Scientist: The target is a DUF4176 domain-containing protein from Butyrivibrio: MEKILPIGSVVKVKNLKKYMMIFGYLQSHGAHPDVCFDYVGVPYPEGNIDLRAHFGFQRSDIEQVVFEGYRDDDFEGIEKLFEIKDTYMKEKRKGEENQ

The starting design is an antibody Fv, with heavy (HC) and light (LC) chains each numbered sequentially: VH: QVQLQESGPGLVKPSETLSLTCTVSGGSISGGGYDWGWIRQPPGKGLEWIGSILYNGSTLYNPSLKSRVTISVDTSKNQFSLKMNSMTAADTAVYYCAREVPNSWLWRDDPPEGGFDYWGQGTLVTVSS VL: QSALTQPPSVSGAPGQRVAISCTGSSANLESGYDLHWYQQLPRTAPKLLIYGDDKRPSGVPDRFSGSQSGTSASLVITGLQPEDEADYFCQSYDLLQSADVFGTGTKVTVL

This is the structural model for those sequences.
């Protein structure tokens, strides 16, 4: 399982011009209704200025981790949520292959 | 194809309220992740964004106009509307409605489309006594 | 005030290359949103010409190209044709104003 980054992490994302600070997880967007994005970021350093400044991306879209945010034992719950998602997506793909 | 058509009065008296409606056909206003905007152009001049209603129902307005502008949507009629209070001669312009494709929210390796990809034909609004 | 500034006009003979600059600020050209270009033929609505800094929608000839670096962007028209005579506008999103911003506009004249 790829390492899940804490909120507050600052990353360089493929095809985005600004560094992104991660501030949310596991979101969907109407323009991509069949996709669950791993992360939602806001531009660094502006932050959550407005709703148009929210960017969804996947773990695989991250080119560089500039700063890794705070984590403690409570972060384990977030990691479990991603394990559940990854398991669900794996089982869904297996079911589609057996059709 | 998605088509947009402005409707409303072509003449407005000073101090009155402008009310315009954009009817969308060939696609739904809701559910597609698009934003819906109003842009105006005074005769012989450039384009000025007035405001947009976002895919989630939130609104953004040009800061210089914000105090007198309201944008709303009626999904049952597939329409969105502009109200602008306290009209003056400086507000004489062609008013366009347009669809905006937001280019946030990455999607695989395919580049996202972007910008105002469909425009109405525009409607001239003259402010005159 | 953050504005996207374009030259008021440029001109060229048929077959020539013209370039249109669009100059802004970090808030609008380094906002994280891409820059777009629109062509407005006389007495018509604007039409999306370039999106995502440098990409052409279907139906736009490859003689139109865009680029963006820092707080500057450029639209280049090669092989200039009479039908290219129009107004051209850049557009981006200004993070500090939370607003779409159009450039001042450039009239292209074909000599």
């Amino acid at each position: 399982m790829e390492k899940i980054l804490p909120i507050g992490s600052v990353v360089k994302v493929k095809n985005l011009k600004k560094y992104m600070m991660i501030f949310g997880y596991l979101q969907s967007h109407g323009a991509h209704p069949d996709v669950c994005f791993d992360y939602v970021g806001v531009p660094y350093p502006e932050g959550n200025i407005d709703l148009r400044a929210h960017f969804g991306f996947q773990r695989s879209d991250i080119e560089q981790v500039v700063f890794e945010g705070y984590r403690d034992d409570d972060f384990e719950g977030i990691e479990k949520l991603f394990e559940i998602k990854d398991t669900y997506m794996k089982e869904k793909r297996k079911g589609e292959e057996n059709q | 194809q998605v088509q947009l058509q402005e409707s409303g009065p072509g003449l407005v008296k000073p101090s009155e309220t402008l009310s315009l409606t954009c009817t969308v056909s060939g696609g739904s206003i809701s559910g597609g992740g698009y934003d819906w905007g109003w842009i105006r152009q005074p005769p012989g001049k450039g384009l000025e964004w007035i405001g947009s209603i976002l895919y989630n129902g939130s609104t953004l307005y040009n800061p210089s106009l914000k105090s007198r502008v309201t944008i709303s949507v009626d999904t049952s009629k597939n329409q969105f509307s502009l109200k602008m209070n306290s009209m003056t001669a400086a507000d004489t312009a062609v008013y366009y409605c347009a669809r905006e494709v937001p280019n946030s929210w990455l999607w695989r390796d395919d580049p996202p489309e972007g910008g105002f990809d469909y425009w109405g034909q525009g409607t001239l609004v003259t402010v005159s006594s | 005030q953050s504005a996207l500034t374009q030259p008021p006009s440029v001109s060229g003979a048929p077959g020539q290359r013209v370039a249109i600059s669009c100059t802004g600020s970090s808030a609008n050209l380094e906002s994280g949103y891409d820059l777009h270009w629109y062509q407005q033929l006389p007495r018509t609505a604007p039409k999306l010409l370039i999106y995502g800094d440098d990409k052409r929608p279907s139906g736009v000839p490859d003689r139109f190209s865009g680029s963006q670096s820092g707080t500057s962007a450029s639209l280049v028209i090669t092989g200039l044709q009479p039908e290219d005579e129009a107004d051209y506008f850049c557009q981006s999103y200004d993070l500090l104003q939370s607003a779409d911003v159009f450039g001042t506009g450039t009239k292209v004249t074909v000599l």

How does it sit?

Colleague: Every structure and binding effect here is computed, not measured. Residues marked HC or LC are the binder's, and the rest are the target's. Arg52 forms salt bridges with HC Asp35, HC Glu100 and LC Asp100. In CDR-H3, HC Trp105 lies against His29, Phe37 and Val40. The light chain's CDR-L3 reaches Asp50, while LC Asp34 and LC Asp53 pair with Lys17.

Scientist: HC Tyr55 hydrogen-bonds to His29, LC Ser31 grazes Lys18, and LC Tyr93 hydrogen-bonds to Asp50 while resting on Arg52. Does HC Y55S with LC S31E/Y93F bind more tightly?

Colleague: No, predicted binding is weaker, and the pose is uncertain. Losing both tyrosine hydroxyls may hurt, but the mutations can't be judged separately.

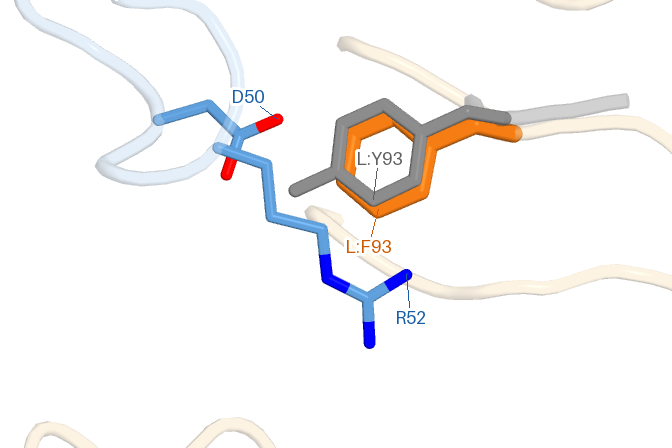
LC Y93F beside Asp50 and Arg52, with the old side chain gray, the new one orange and target residues blue. These views use one predicted model apiece and draw its polar contacts as dashes; some don't hold up in repeat predictions, and the text doesn't count them.

Scientist: What happens to affinity with LC Y93H alone, at that same Asp50 and Arg52 contact?

Colleague: Predicted affinity rises, making this the running best. Histidine keeps the hydrogen bond and nestles against both residues, and LC Leu95 now reaches Asp50 too. A smaller polar ring probably fits this charged spot better.

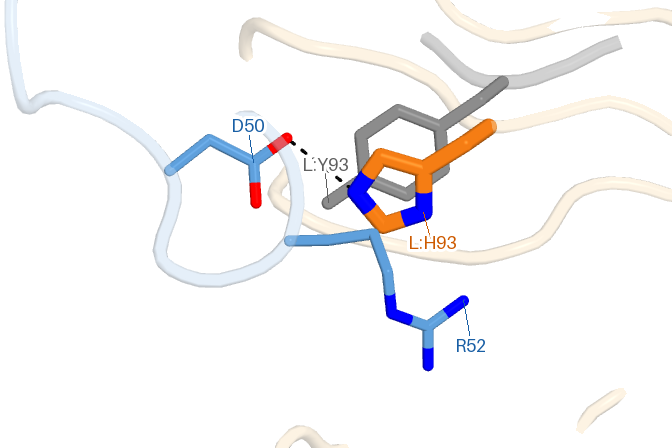
LC Y93H with Asp50 and Arg52.

Scientist: HC Gly33 skims the His29 loop, HC Leu106 touches Leu16 and Asp61, and LC Ser31 brushes Lys18. How does binding shift with HC G33S/L106F and LC S31G?

Colleague: Downward, in the prediction. No reliable pose emerges, so the cause stays open.

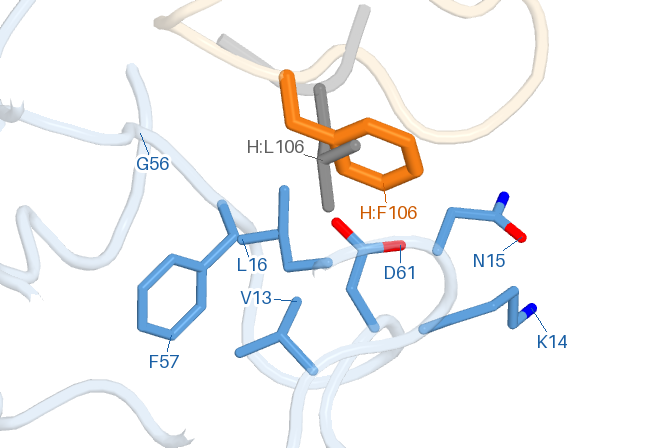
HC L106F near Leu16, Gly56 and Asp61.

Scientist: HC Glu100 pairs with Arg52, and LC His93 and LC Ser98 hydrogen-bond to Asp50. Is HC E100L with LC H93Y/S98K bad news?

Colleague: Yes, predicted binding suffers badly, with no dependable pose. The design undoes the helpful histidine, removes an acid from Arg52 and adds a positive charge nearby; any of these could contribute.

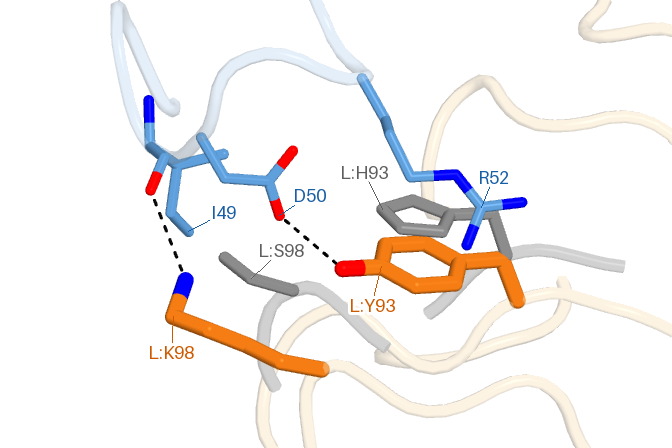
LC H93Y/S98K with Ile49, Asp50 and Arg52.

Scientist: LC Gly32, in CDR-L1, lightly touches Lys18 and Phe55. Does LC G32S lose affinity?

Colleague: Yes, it is predicted to. Serine only grazes Lys17. HC Asp109 gains a salt bridge to Lys14, but LC Asp34 loses its bridge to Lys17 and LC Leu95 leaves Pro43. The loop may need glycine's small size or flexibility.

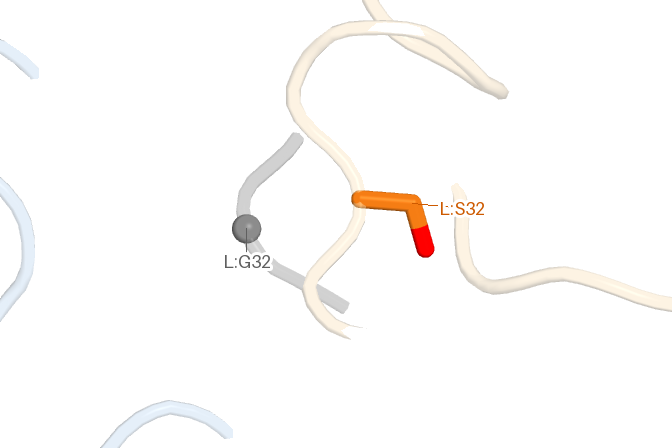
LC G32S, with the old binder laid onto the new pose and no target residue close enough to draw.

Scientist: Next door, LC Ser31 brushes Lys18, Pro43 and Phe55. Is LC S31T tighter than the running best?

Colleague: No, modelled binding is weaker. Threonine just skims Lys17 and Lys18, and a backbone hydrogen bond between HC Gly32 and Ala31 disappears. Perhaps the added methyl nudges the whole pose.

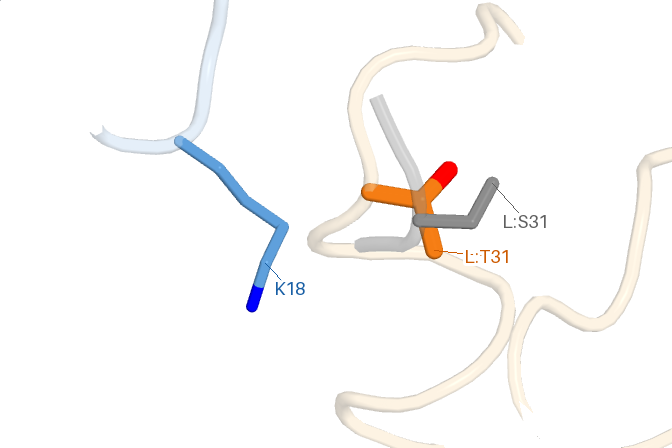
LC S31T beside Lys18.

Scientist: HC Asp35, in CDR-H1, forms a salt bridge with Arg52. What does HC D35E do to affinity?

Colleague: Computed affinity falls, and the placement becomes uncertain. The charge is unchanged, which suggests that side-chain length matters here.

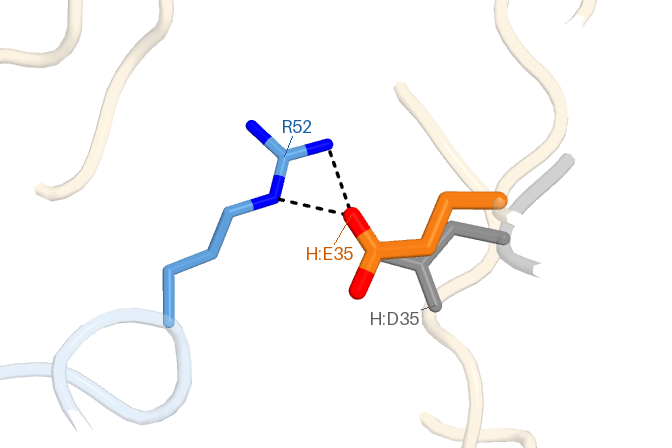
HC D35E beside Arg52.

Scientist: HC Ser52 has no steady contact, HC Leu106 meets Leu16 and Asp61, and LC Ser31 grazes Lys18. Which way does binding move with HC S52I/L106N and LC S31I?

Colleague: It is predicted to move down. Isoleucine is branched like the threonine just tried at LC position 31, but without a trustworthy pose that link is a guess.

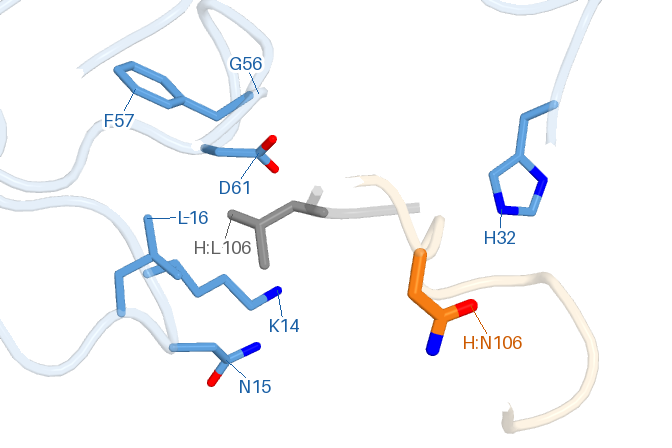
HC L106N near Leu16, Gly56 and Asp61, with the variant laid onto the earlier pose.

Scientist: HC Tyr55 rests on His29, LC Tyr33 rests on Arg52, and LC Asp34 pairs with Lys17. Does HC Y55F with LC Y33V/D34L spell trouble?

Colleague: Yes, predicted binding drops sharply, and no pose is convincing. Removing both a ring beside Arg52 and an acid beside Lys17 is plausibly costly, though neither is tested alone.

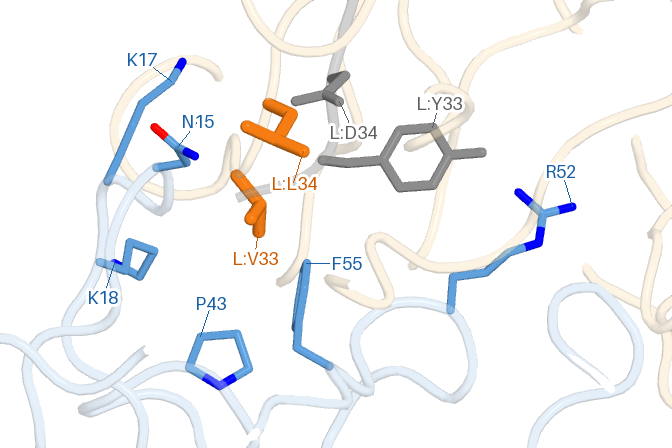
LC Y33V/D34L near Lys17, Arg52 and Phe55.

Scientist: HC Leu54, in CDR-H2, also leans on Arg52. Is affinity lost with HC L54Y?

Colleague: Yes, according to the prediction, and the pose is unsettled. Tyrosine may be too bulky for the crowded space around the arginine.

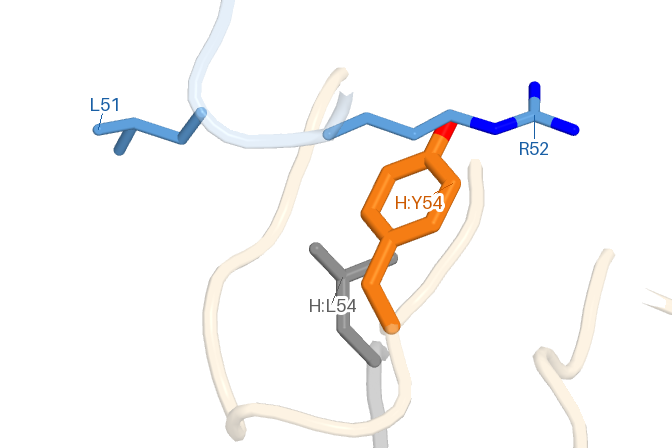
HC L54Y with Leu51 and Arg52.

Scientist: Back to LC Tyr33, lying against Arg52. Does LC Y33F bind more tightly?

Colleague: Yes, it is predicted to, and it becomes the running best. Phenylalanine keeps Arg52 and also contacts Ala53 and Phe55. Without the hydroxyl, the ring probably settles better onto this nonpolar patch.

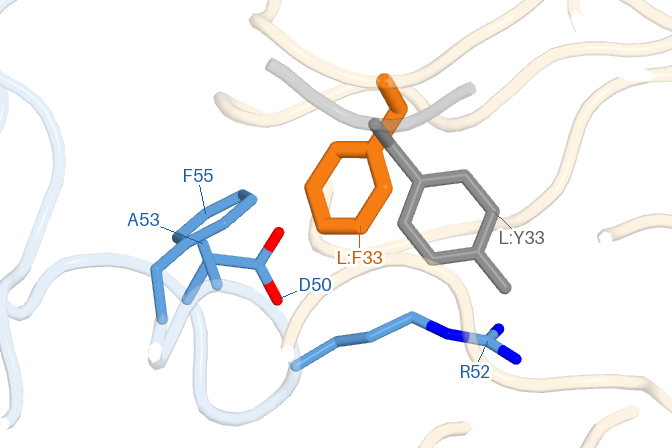
LC Y33F with Arg52, Ala53 and Phe55.

Scientist: HC Pro102 touches His29, HC Trp107 lies on His32 and Gln58, and LC Glu30 grazes Lys18. What happens with HC P102T/W107R and LC E30K?

Colleague: Predicted affinity rises, and these mutations carry forward. HC Thr102 meets Arg52, HC Arg107 stretches along His32, Val35 and Phe37, and the backbones of LC Lys30 and LC Phe33 hydrogen-bond to Lys18 and Lys17, respectively. That seems to outweigh HC Ser104 losing its bond to His54, though no single mutation can take the credit.

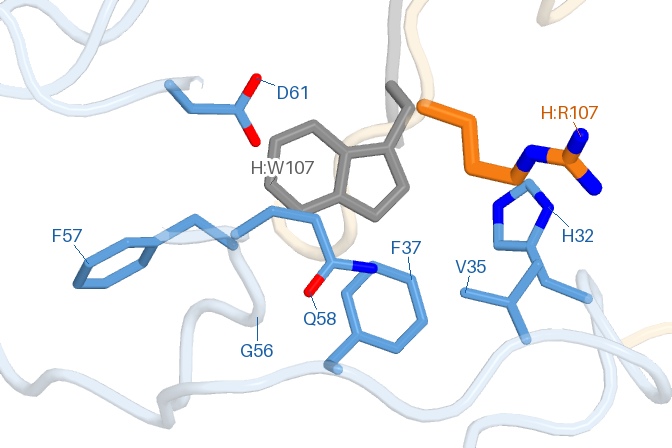
HC W107R with His32, Val35 and Phe37.

Scientist: HC Gly33 skims the His29 loop, HC Leu60 touches Leu51 and Arg52, and LC Lys30 has that backbone bond. How does binding shift with HC G33Q/L60Y and LC K30A?

Colleague: Steeply downward, as modelled. HC Gln33 only brushes Ala31, and LC Ala30 loses the Lys18 bond. HC Tyr60 keeps Arg52, but HC Leu54 and HC Thr102 lose it, and HC Tyr55 leaves His29. The bulkier side chains may displace their neighbors.

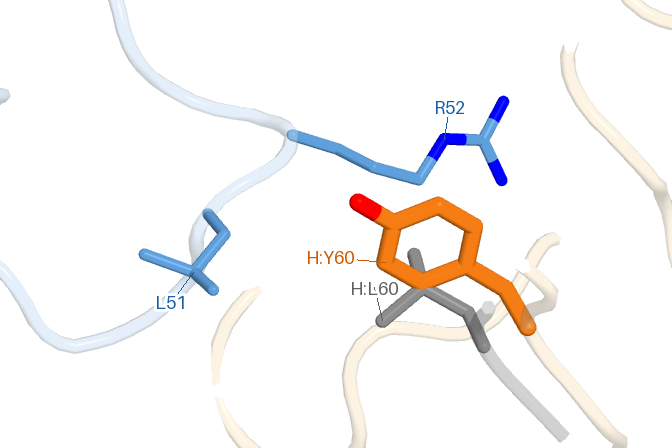
HC L60Y with Leu51 and Arg52.

Scientist: HC Asn103 grazes Leu16 and Phe55, HC Arg107 covers His32, Val35 and Phe37, and LC Leu95 meets Pro43, Glu46 and Asp50. Is HC N103W/R107S with LC L95M bad news?

Colleague: Yes, predicted binding suffers greatly. HC Trp103 reaches Arg52 and Phe55, and LC Met95 adds Lys18. However, HC Ser107 only skims Phe37, and HC Ser104 loses Phe55 and its backbone bond to Gly56. The new contacts apparently don't repay that disruption of CDR-H3.

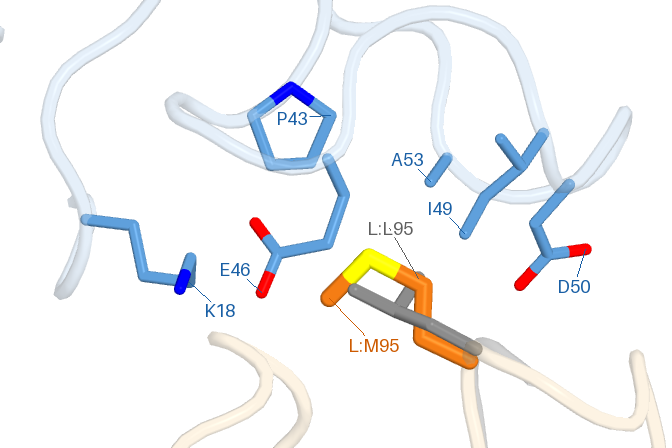
LC L95M with Lys18, Pro43, Glu46 and Asp50.

Scientist: HC Ser104 holds Phe55 and the Gly56 backbone, HC Leu106 now only brushes the target, and HC Arg108 has no steady contact. Does HC S104N/L106K/R108D lose affinity?

Colleague: No, it gains predicted affinity and becomes the running best. HC Asn104 keeps the serine's contacts and adds hydrogen bonds to the Arg52 and His54 backbones. HC Asp108 pairs with Lys14, despite Asp61's like charge nearby, while HC Lys106 has no lasting partner. The polar bonds may explain the gain, even as HC Thr102 leaves Arg52, but no mutation is isolated.

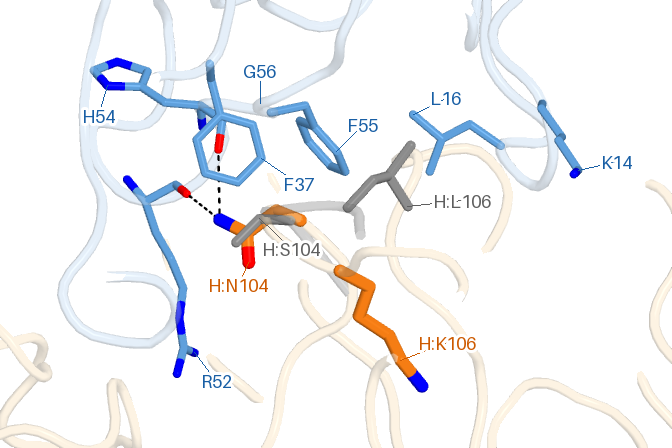
HC S104N/L106K near Arg52, His54, Phe55 and Gly56.

Scientist: LC Leu95 still sits on Pro43, Glu46 and Asp50. Does LC L95I tighten binding?

Colleague: No, predicted binding is essentially unchanged, so leucine stays. Isoleucine keeps Pro43 and Glu46, and LC Ser98 presses closer to Asp50, perhaps making up for the contact isoleucine drops.

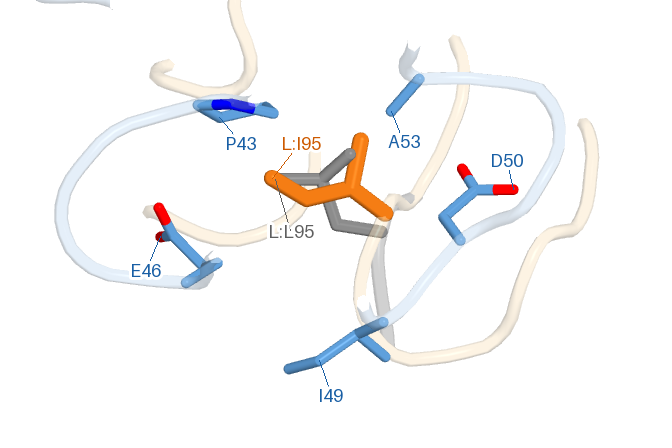
LC L95I with Pro43, Glu46 and Asp50.

Scientist: HC Gly32 skims Gly30 and Ala31, HC Leu54 leans on Arg52, and LC Lys30 bonds to Lys18 through its backbone. What do HC G32T/L54A and LC K30N do to affinity?

Colleague: Computed affinity falls a long way. HC Thr32 rests on Gly30 and LC Asn30 keeps the backbone bond, but HC Ala54 makes no steady contact. HC Tyr55 leaves His29, and HC Asn104 loses its His54 and Gly56 bonds. Given the earlier tyrosine result, HC position 54 may want leucine's size, though the other mutations cloud this.

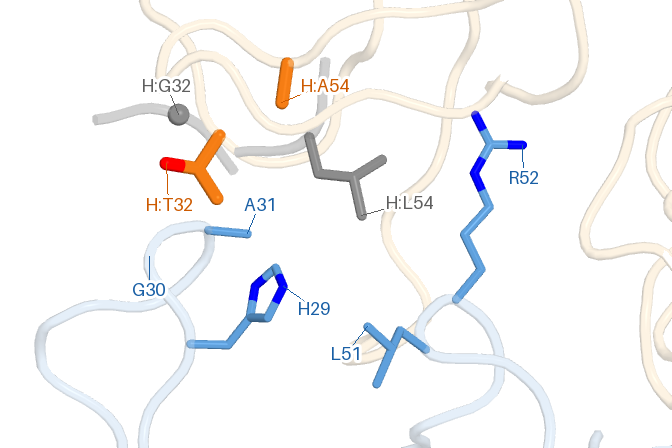
HC G32T/L54A with Gly30, Ala31, Leu51 and Arg52.

Scientist: LC Gly32 now grazes Leu16, Lys18 and Phe55. Which way does LC G32R shift binding?

Colleague: Far downward, in the prediction. The arginine lands near the positive Lys17, and Arg52 loses its contact with HC Leu54 and its hydrogen bond with LC His93. Repulsion probably adds to the poor tolerance for a side chain that serine suggested.

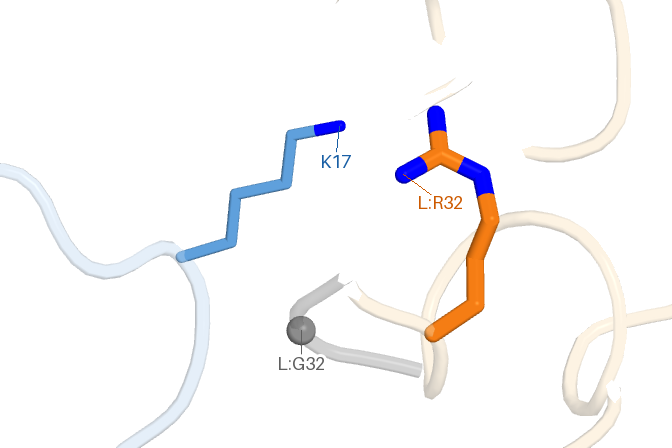
LC G32R near Lys17, with the old binder laid onto the new pose.

Scientist: Which design is best overall?

Colleague: The one carrying HC P102T/S104N/L106K/W107R/R108D and LC E30K/Y33F/Y93H. It is predicted to bind far better than the start, with a confidently modelled interface: VH: QVQLQESGPGLVKPSETLSLTCTVSGGSISGGGYDWGWIRQPPGKGLEWIGSILYNGSTLYNPSLKSRVTISVDTSKNQFSLKMNSMTAADTAVYYCAREVTNNWKRDDDPPEGGFDYWGQGTLVTVSS VL: QSALTQPPSVSGAPGQRVAISCTGSSANLKSGFDLHWYQQLPRTAPKLLIYGDDKRPSGVPDRFSGSQSGTSASLVITGLQPEDEADYFCQSHDLLQSADVFGTGTKVTVL

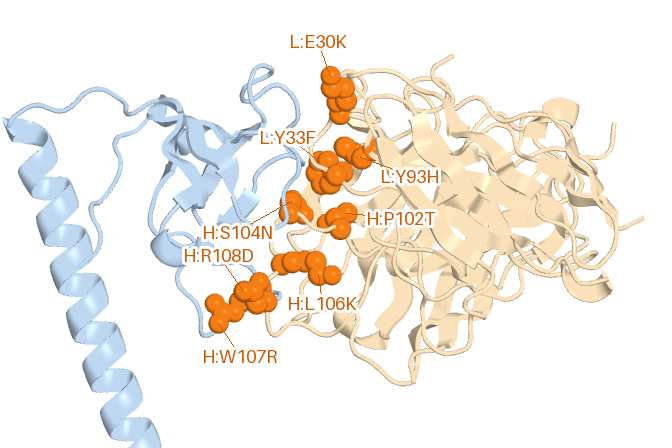
The whole final complex, target pale blue and binder pale orange, with side chains that differ from the start as orange spheres.

Scientist: So what does this target want from a binder?

Colleague: The predictions favor a closely fitted pocket around Arg52: acids at HC Asp35, HC Glu100 and LC Asp100, with HC Leu54 and HC Leu60 alongside. The clearest individual gains are LC His93, a small polar ring bonding to Asp50 and Arg52, and LC Phe33, a nonpolar ring against Arg52, Ala53 and Phe55.

In CDR-H3, they favor HC Asn104 bonding to the target's backbone and long HC Arg107 across His32, Val35 and Phe37, though both arrive with other mutations. HC Trp105 spans His29, Phe37 and Val40 but is never varied. At the edges, HC Asp108 and LC Asp53 answer Lys14 and Lys17, and either leucine or isoleucine suits LC position 95.

They argue against lengthening HC Asp35, resizing HC Leu54, branching LC Ser31, or replacing LC Gly32, especially with a positive charge facing Lys17.